# Mutating an antibody against SigV

The binder covered a helical surface of RNA polymerase sigma factor SigV from Bacillaceae, where aromatic and aliphatic side chains lay beside a stretch rich in acidic ones. It was an antibody Fv, with heavy (HC) and light (LC) variable domains. All structures and binding effects described here were computed, and none was measured.

Target sequence: MELQELVHRAKKGDEAAFYDLMQLHKVRLYRIALSYLKNSEDAVEALQEVTYRAFRSIRRVKEPQYFTTWLTRILINYCNDELKKRKRILVSDDLIS

Starting design: VH: QVQLVQSGAEVKKPGASVKVSCKASGYPFIALLLHWVRQAPGQGLEWIGKIFLLLDFIHFNQKFEDRATLTVDRSTSTVYMELSSLRSEDTAVYYCAKQRFRVLDYWGQGTTVTVSS VL: DIQMTQSPSSLSASVGDRVTITCRTSGNIYNRLAWYQQKPGKAPKLLIYNANNLADAVPSRFSGSGSGTDYTLTISSLQPEDFATYYCQHHYTPPRTFGGGTKVEIK

Computed backbone of the complex, before any changes:
């Protein structure tokens, strides 16, 4: 199934097409998430959240060829936000101990 | 509105299997990360395992790994938890619960499973 | 596996009392701790996530604190609807173990 056809169908609300899009990207997304977060549970959470955000927002993808970049940006933004939260927790623990 | 609706109460004999369903609505099913938790009469909460449909990631508490199975029917937005080789100590209320932000924010109503001779 | 030790196992209190429940973990969970409230015959309800964040629609009399291996749930002024069992749970590494629970009873 061509990526562009899947994006077109998913933008119209075809959940099976959206599922197939995510299946095509899951390994790449997981590897990226794991490289940022260094924890498999955090990487799974990242993919769960990215999937949710992408499902809600896929209609905003202007052209099908931008889908992969758009999806990857959602993931990287999530991972950066999580790393920022970790820095705040580490500073707090250092100050307490 | 997120809803998790579970199948009805079950009475089983030792050695049998039980299959509890959890139907999700009000949330994209593909993004569902679903946990199973049980509570024996008068006892605390015990985590059984979880499934993330997208990745086919299933993780069980080691205690249940030999006897528990999670399966999915996407056409009905339903997750099934099957527990085999039932014993009397498996008598409990079984809950499904949805994860978001690493926590269990929505819970099913519970399914009472009674294992007795 | 990270063990969760919750104390006390039960307590008796009056409406208006300040109530404190503790949860100790066998290893650092980096504030990945949730608190749940459960009333008889009902499913648990999320109160606190990430140690100190109130879930939606949870009254401000509930608060969470702690870090590392020692965490606390506080109810600043106990209300009649707060008589329930409270559970901590970590969400750091599998398995996601629960504490043994704290039953808060009317005095």

Numbering runs sequentially along each chain, without an antibody numbering scheme. Binder residues carry HC or LC, and unprefixed residues belong to the target. Each candidate was made from, and compared with, the incumbent, the best design so far.

## Candidate 1: HC I30→V, F52→Y, Q99→E

HC I30 in CDR-H1 touched F18, Y19 and M22. HC F52 in CDR-H2 lay against V44, L47 and Q48, and HC Q99 in CDR-H3 hydrogen-bonded to E45. The model suggested that these mutations left affinity where it was. Valine lost M22, and glutamate traded E45 for a backbone hydrogen bond to Q48. Tyrosine kept the ring's contacts and added hydrogen bonds to the target backbone, perhaps offsetting those losses.

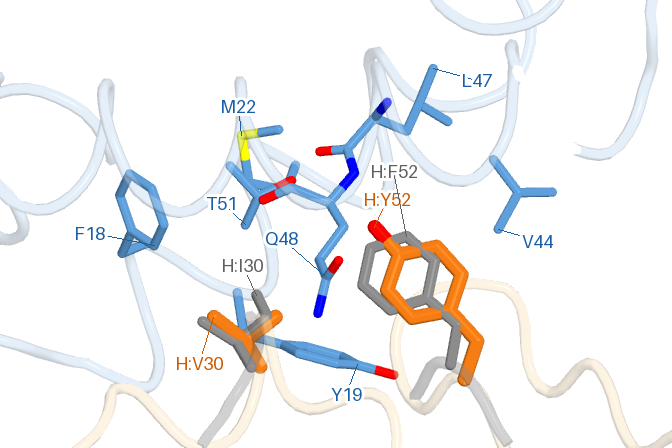
HC F52→Y and I30→V near F18, Y19, V44 and Q48, with old side chains gray, new ones orange and target residues blue. The close-ups each come from a single predicted structure, whose polar contacts are dashed; the description keeps to bonds found in a majority of the models.

## Candidate 2: HC Y27→W, A31→Q, F52→V, R100→W

HC Y27 and HC A31 both met Q48 and Y52, the alanine also touching T51. HC F52 covered V44, L47 and Q48, while HC R100 paired with E49 and leaned on Y52. The predicted effect was a probable impairment. Neither tryptophan held a steady contact, glutamine kept only a backbone bond to Q48, and valine reached only V44. Losing the grip around Y52 plausibly mattered.

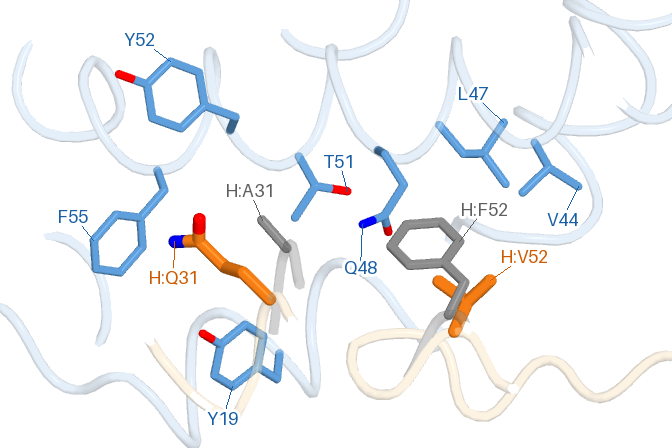
HC A31→Q and F52→V near V44, Q48, T51 and Y52.

## Candidate 3: HC F52→I, F57→L, F101→L

Alongside the HC F52 ring, this changed HC F57, which had no stable partner, and HC F101, whose backbone bonded to E45. Predicted affinity was retained. Isoleucine touched only V44, HC L57 stayed free, and HC L101 rested against E49, possibly compensating for the missing ring.

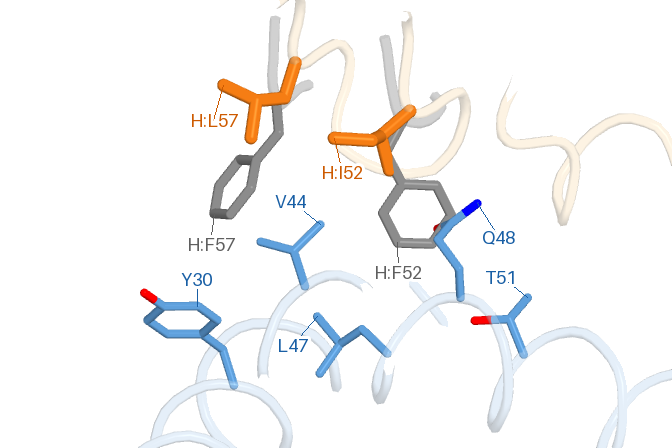
HC F52→I and F57→L near Y30, V44, L47 and Q48.

## Candidate 4: LC N31→F

LC N31 in CDR-L1 only grazed I89. With phenylalanine, the modelled association was on par with the incumbent's. The ring settled against I89 and D93, but this peripheral contact apparently added little.

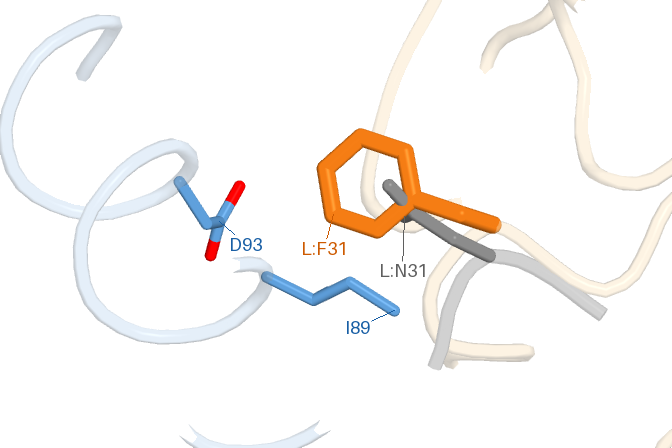
LC N31→F near I89 and D93.

## Candidate 5: HC I30→Y

HC I30 sat against F18, Y19 and M22. The model suggested that tyrosine left affinity lower than before. It touched only Y19, and neighboring HC A31 lost Y52. The ring was probably too bulky to sit where isoleucine had.

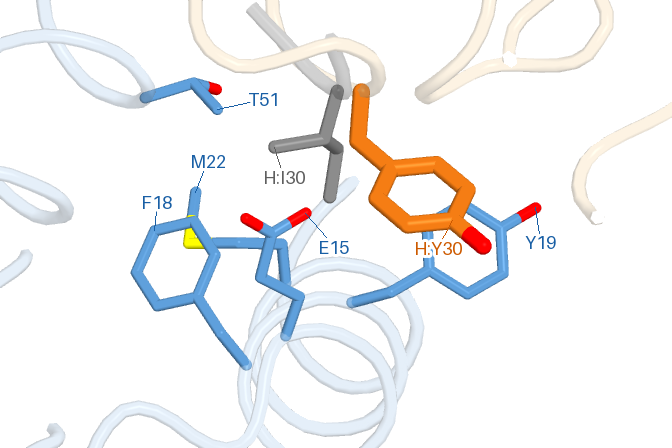
HC I30→Y near F18, Y19 and M22.

## Candidate 6: LC N28→F

LC N28 in CDR-L1 made no lasting target contact. The prediction was a probable wash. Phenylalanine found no partner either, so its hydrophobic surface presumably went unused.

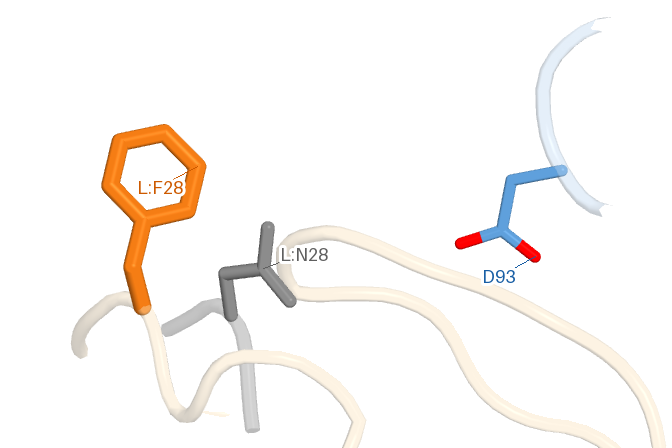
LC N28→F near D93.

## Candidate 7: HC P28→K, L53→F, L54→W, R102→Q

HC P28 touched Y52 and F55, HC L53 was unengaged, and HC L54 met M22 and bonded through its backbone to Q23. HC R102 formed salt bridges with D42 and E82 and contacted E45. Computed affinity held at the incumbent's level. Lysine kept F55, phenylalanine stayed free, and tryptophan lay against E15 and Y19. Glutamine hydrogen-bonded to D42 and kept E45, suggesting that a neutral polar group could partly stand in for arginine.

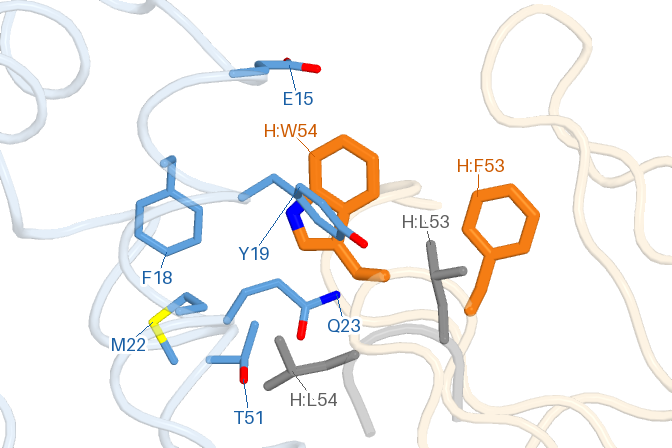
HC L54→W and L53→F near E15, Y19, M22 and Q23.

## Candidate 8: HC K50→N, F52→Q, F101→N

HC K50 formed a salt bridge with E41, HC F52 covered V44, L47 and Q48, and the HC F101 backbone bonded to E45. The predicted association matched the incumbent's. The salt bridge vanished, glutamine touched only V44, and the backbone bond survived. The contacts did not explain why these losses were tolerated.

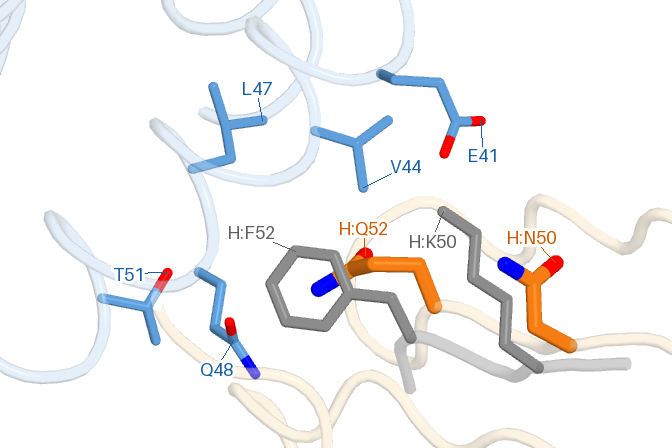
HC F52→Q and K50→N near E41, V44, L47 and Q48.

## Candidate 9: HC L54→W

HC L54, which contacted M22 and Q23, was now mutated alone. The model suggested that affinity fell. Tryptophan kept both partners and added K26 and T51, so more contact did not mean a better fit. It may have been crowded here, whereas in candidate 7 it had lain toward E15 and Y19.

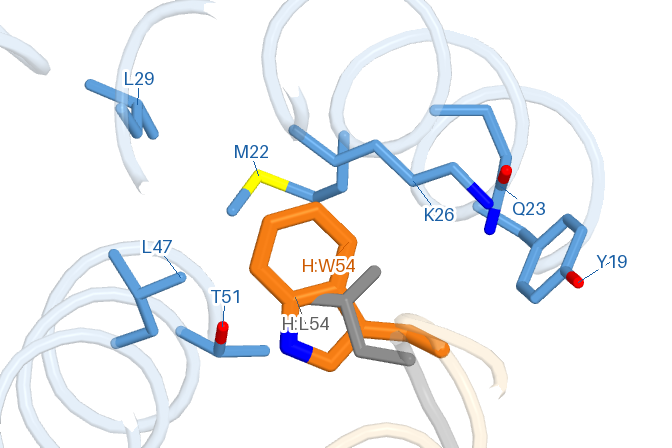
HC L54→W near M22, Q23, K26 and T51.

## Candidate 10: HC F52→L

The HC F52 ring spanned V44, L47 and Q48. Leucine was predicted to be a probable impairment. It kept only Q48, and contacts elsewhere with M22, T51 and E45 lapsed. Every replacement in the neutral candidates had kept V44, so leaving that residue may have been costly.

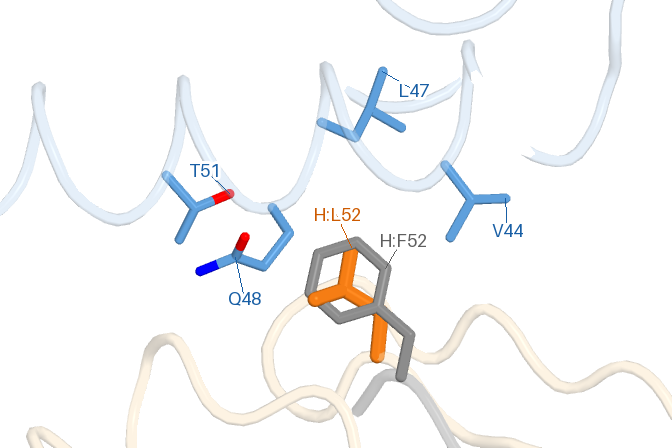
HC F52→L near V44, L47, Q48 and T51.

## Candidate 11: HC L33→Y, L54→F, R100→I and LC R32→A

HC L33 touched Q48, HC L54 met M22 and Q23, and HC R100 engaged E49 and Y52. LC R32 paired with D42 but sat near the like-charged R86. Predicted affinity diminished versus the incumbent. Both new rings broadened their contacts, while isoleucine and alanine disengaged. The lost salt bridges may have outweighed the added packing.

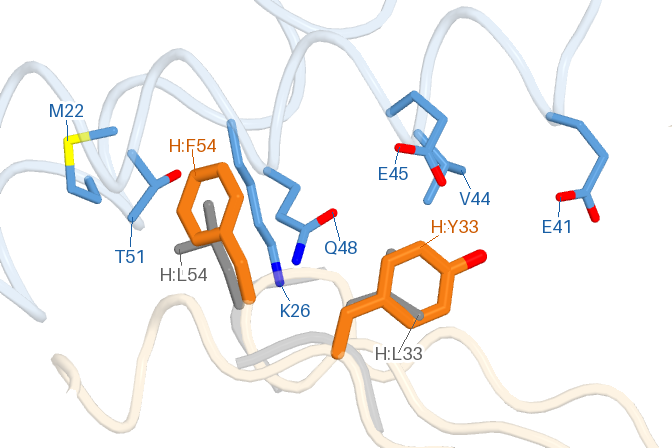
HC L54→F and L33→Y near M22, K26, V44, E45 and Q48.

## Candidate 12: LC P94→N

LC P94 in CDR-L3 rested against E41. With asparagine, the modelled association was favored over the incumbent's, and this candidate took its place. The new residue hydrogen-bonded to E41, which HC R102 now also touched while losing E82. Proline cannot donate a hydrogen bond, so asparagine likely suited the carboxylate better.

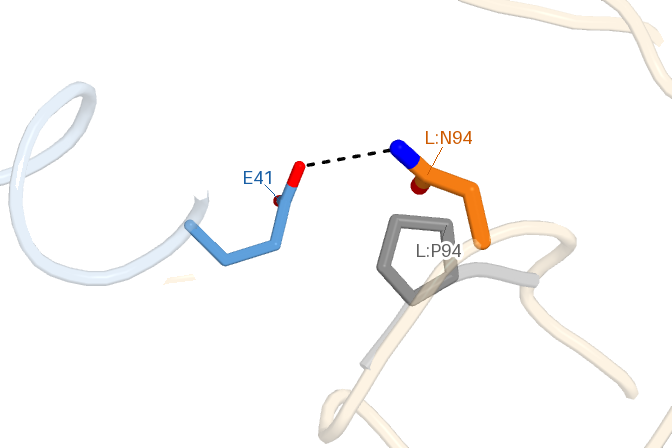
LC P94→N near E41.

## Candidate 13: HC I30→A, F52→V, F101→R

In the new incumbent, HC I30 touched F18 and Y19, HC F52 covered V44, L47 and Q48, and the HC F101 backbone bonded to E45. The model suggested higher affinity than before, and all three mutations were carried forward. Alanine kept both aromatic partners, valine kept V44, and arginine made a backbone bond to E49. HC A31 regained Y52. A closer fit of CDR-H1 or extra positive charge near the acidic stretch could have helped, but neither was isolated.

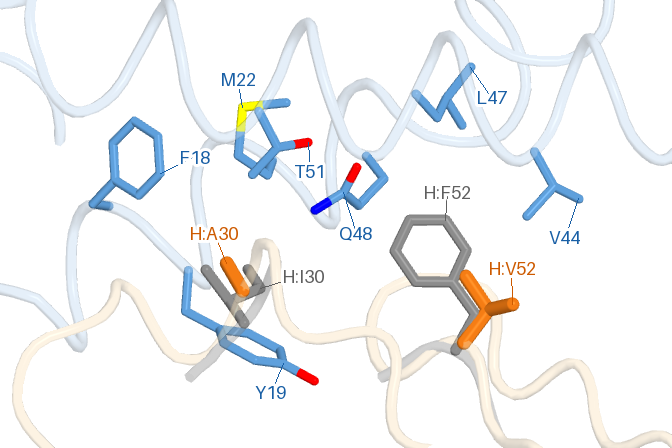
HC I30→A and F52→V near F18, Y19, V44 and Q48.

## Candidate 14: HC D56→E

HC D56 in CDR-H2 only brushed K26. Glutamate came out as a probable wash in the model. It too merely skimmed K26, so the extra reach apparently bought no firm salt bridge.

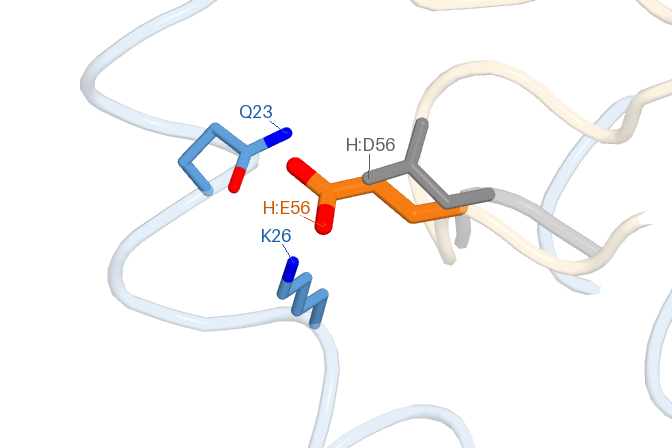
HC D56→E near Q23 and K26.

## Candidate 15: HC A30→H

HC A30 nestled against F18 and Y19. With histidine, computed affinity was diminished. The ring kept only Y19, and HC A31 lost Y52, just as with tyrosine in candidate 5. This again suggested too little room for a ring.

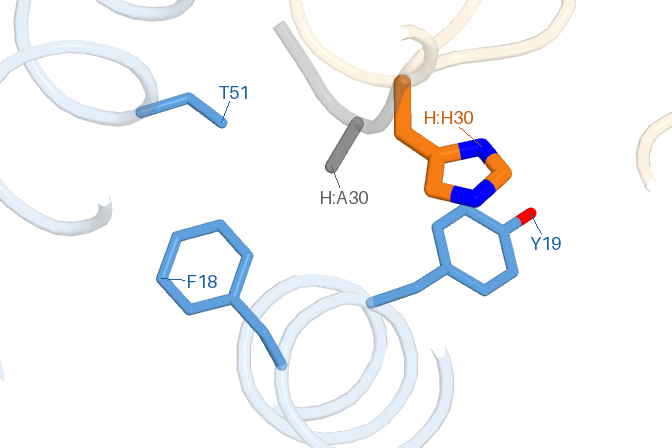
HC A30→H near F18, Y19 and T51.

## Candidate 16: HC L54→Y, L55→E, Q99→L

HC L54 now contacted M22, Q23 and K26, HC L55 lay against K26, Y30 and L47, and HC Q99 bonded to E45 and Q48. The predicted association was strongly disfavored relative to the incumbent's. Tyrosine shifted toward L47, Q48 and T51. Glutamate paired with K26 but abandoned Y30 and L47, and HC L99 lost the hydrogen bonds. HC V52 and HC F57 both left V44. Putting charge on a hydrophobic patch while removing polar bonds probably contributed.

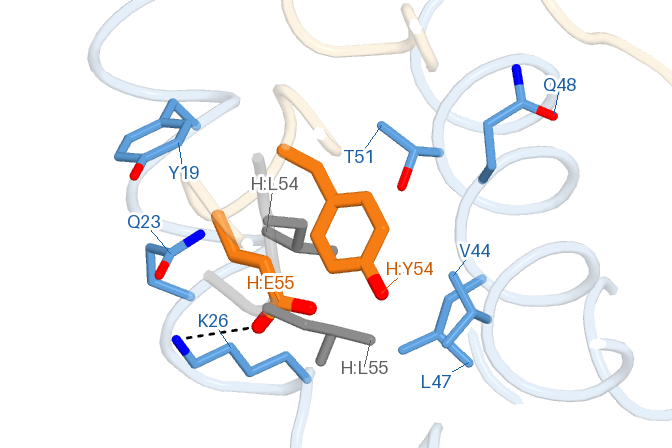
HC L54→Y and L55→E near K26, V44, L47 and Q48.

## Candidate 17: HC F29→H, L54→I, R100→T and LC N94→Q

HC F29 touched Y19, HC L54 spanned M22, Q23 and K26, HC R100 held E49 and Y52, and LC N94 bonded to E41. The model suggested lower affinity than before. Glutamine preserved the E41 bond, but histidine left Y19, isoleucine lost K26, and threonine gave up both of arginine's partners. Any of these losses could have been responsible.

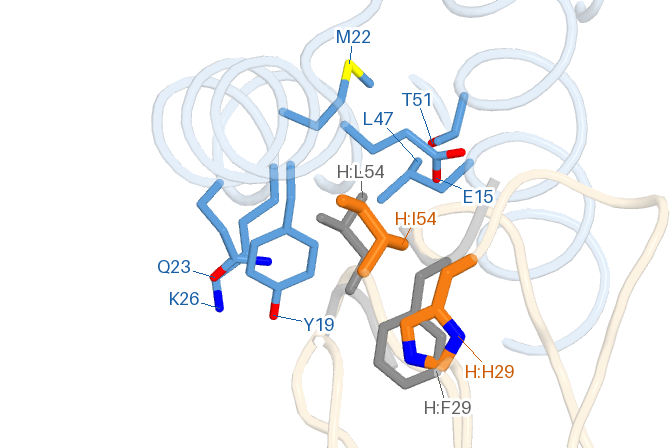
HC L54→I and F29→H near E15, Y19, M22 and K26.

## Candidate 18: HC L33→F, V52→F, D56→Y, F57→Y

HC L33 touched Q48, HC V52 touched V44, HC D56 grazed K26, and HC F57 now lay against Y30 and V44. The prediction was a probable improvement, and this became the incumbent. HC F33 covered V44 and Q48, and the restored HC F52 regained L47 and Q48. HC Y57 kept V44 and hydrogen-bonded to E41, while HC Y56 had no steady partner. An aromatic cluster around V44 plausibly helped, though no single mutation could be credited.

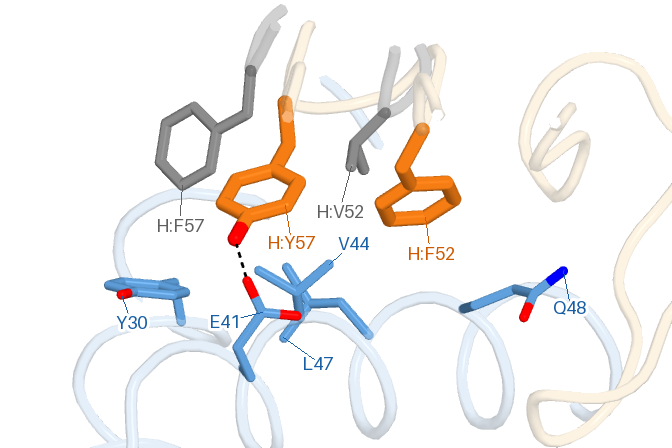
HC F57→Y and V52→F near Y30, E41, V44, L47 and Q48.

## What SigV asked of a binder

Candidate 18 was the best overall, with far better predicted binding than the start and a confidently modelled interface. It carried HC I30→A, L33→F, D56→Y, F57→Y and F101→R, plus LC P94→N.

Final design: VH: QVQLVQSGAEVKKPGASVKVSCKASGYPFAALFLHWVRQAPGQGLEWIGKIFLLLYYIHFNQKFEDRATLTVDRSTSTVYMELSSLRSEDTAVYYCAKQRRRVLDYWGQGTTVTVSS VL: DIQMTQSPSSLSASVGDRVTITCRTSGNIYNRLAWYQQKPGKAPKLLIYNANNLADAVPSRFSGSGSGTDYTLTISSLQPEDFATYYCQHHYTNPRTFGGGTKVEIK

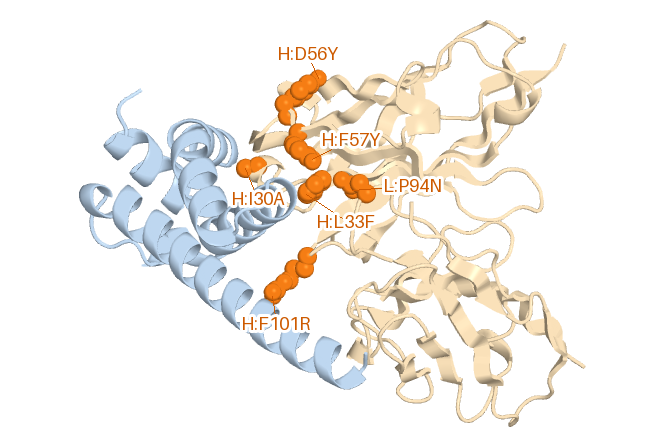
The final complex, with the target pale blue, the binder pale orange and side chains differing from the start as orange spheres.

The predictions favored hydrophobic cover over V44, L47 and Q48, supplied by rings at HC 33, 52 and 57 and leucine at HC 55. HC 52 accepted smaller residues in some combinations, though leucine alone lowered predicted affinity. Near F18, Y19 and Y52, the favored design had alanines at HC 30 and 31, and it kept leucine at HC 54 against M22, Q23 and K26.

On the acidic stretch, the predictions favored hydrogen-bond donors and positive charge. Asparagine at LC 94 facing E41 was the only isolated gain. HC Q99 bonded to E45 and Q48, and HC R100 paired with E49. Every candidate that replaced this arginine fared worse, though always with other mutations present. The salt bridges of HC K50 and HC R102 appeared more expendable.

The predictions argued against rings at HC 30, tryptophan alone at HC 54 and, less certainly, an acid at HC 55. Adding phenylalanine at LC 28 or 31 brought no predicted benefit.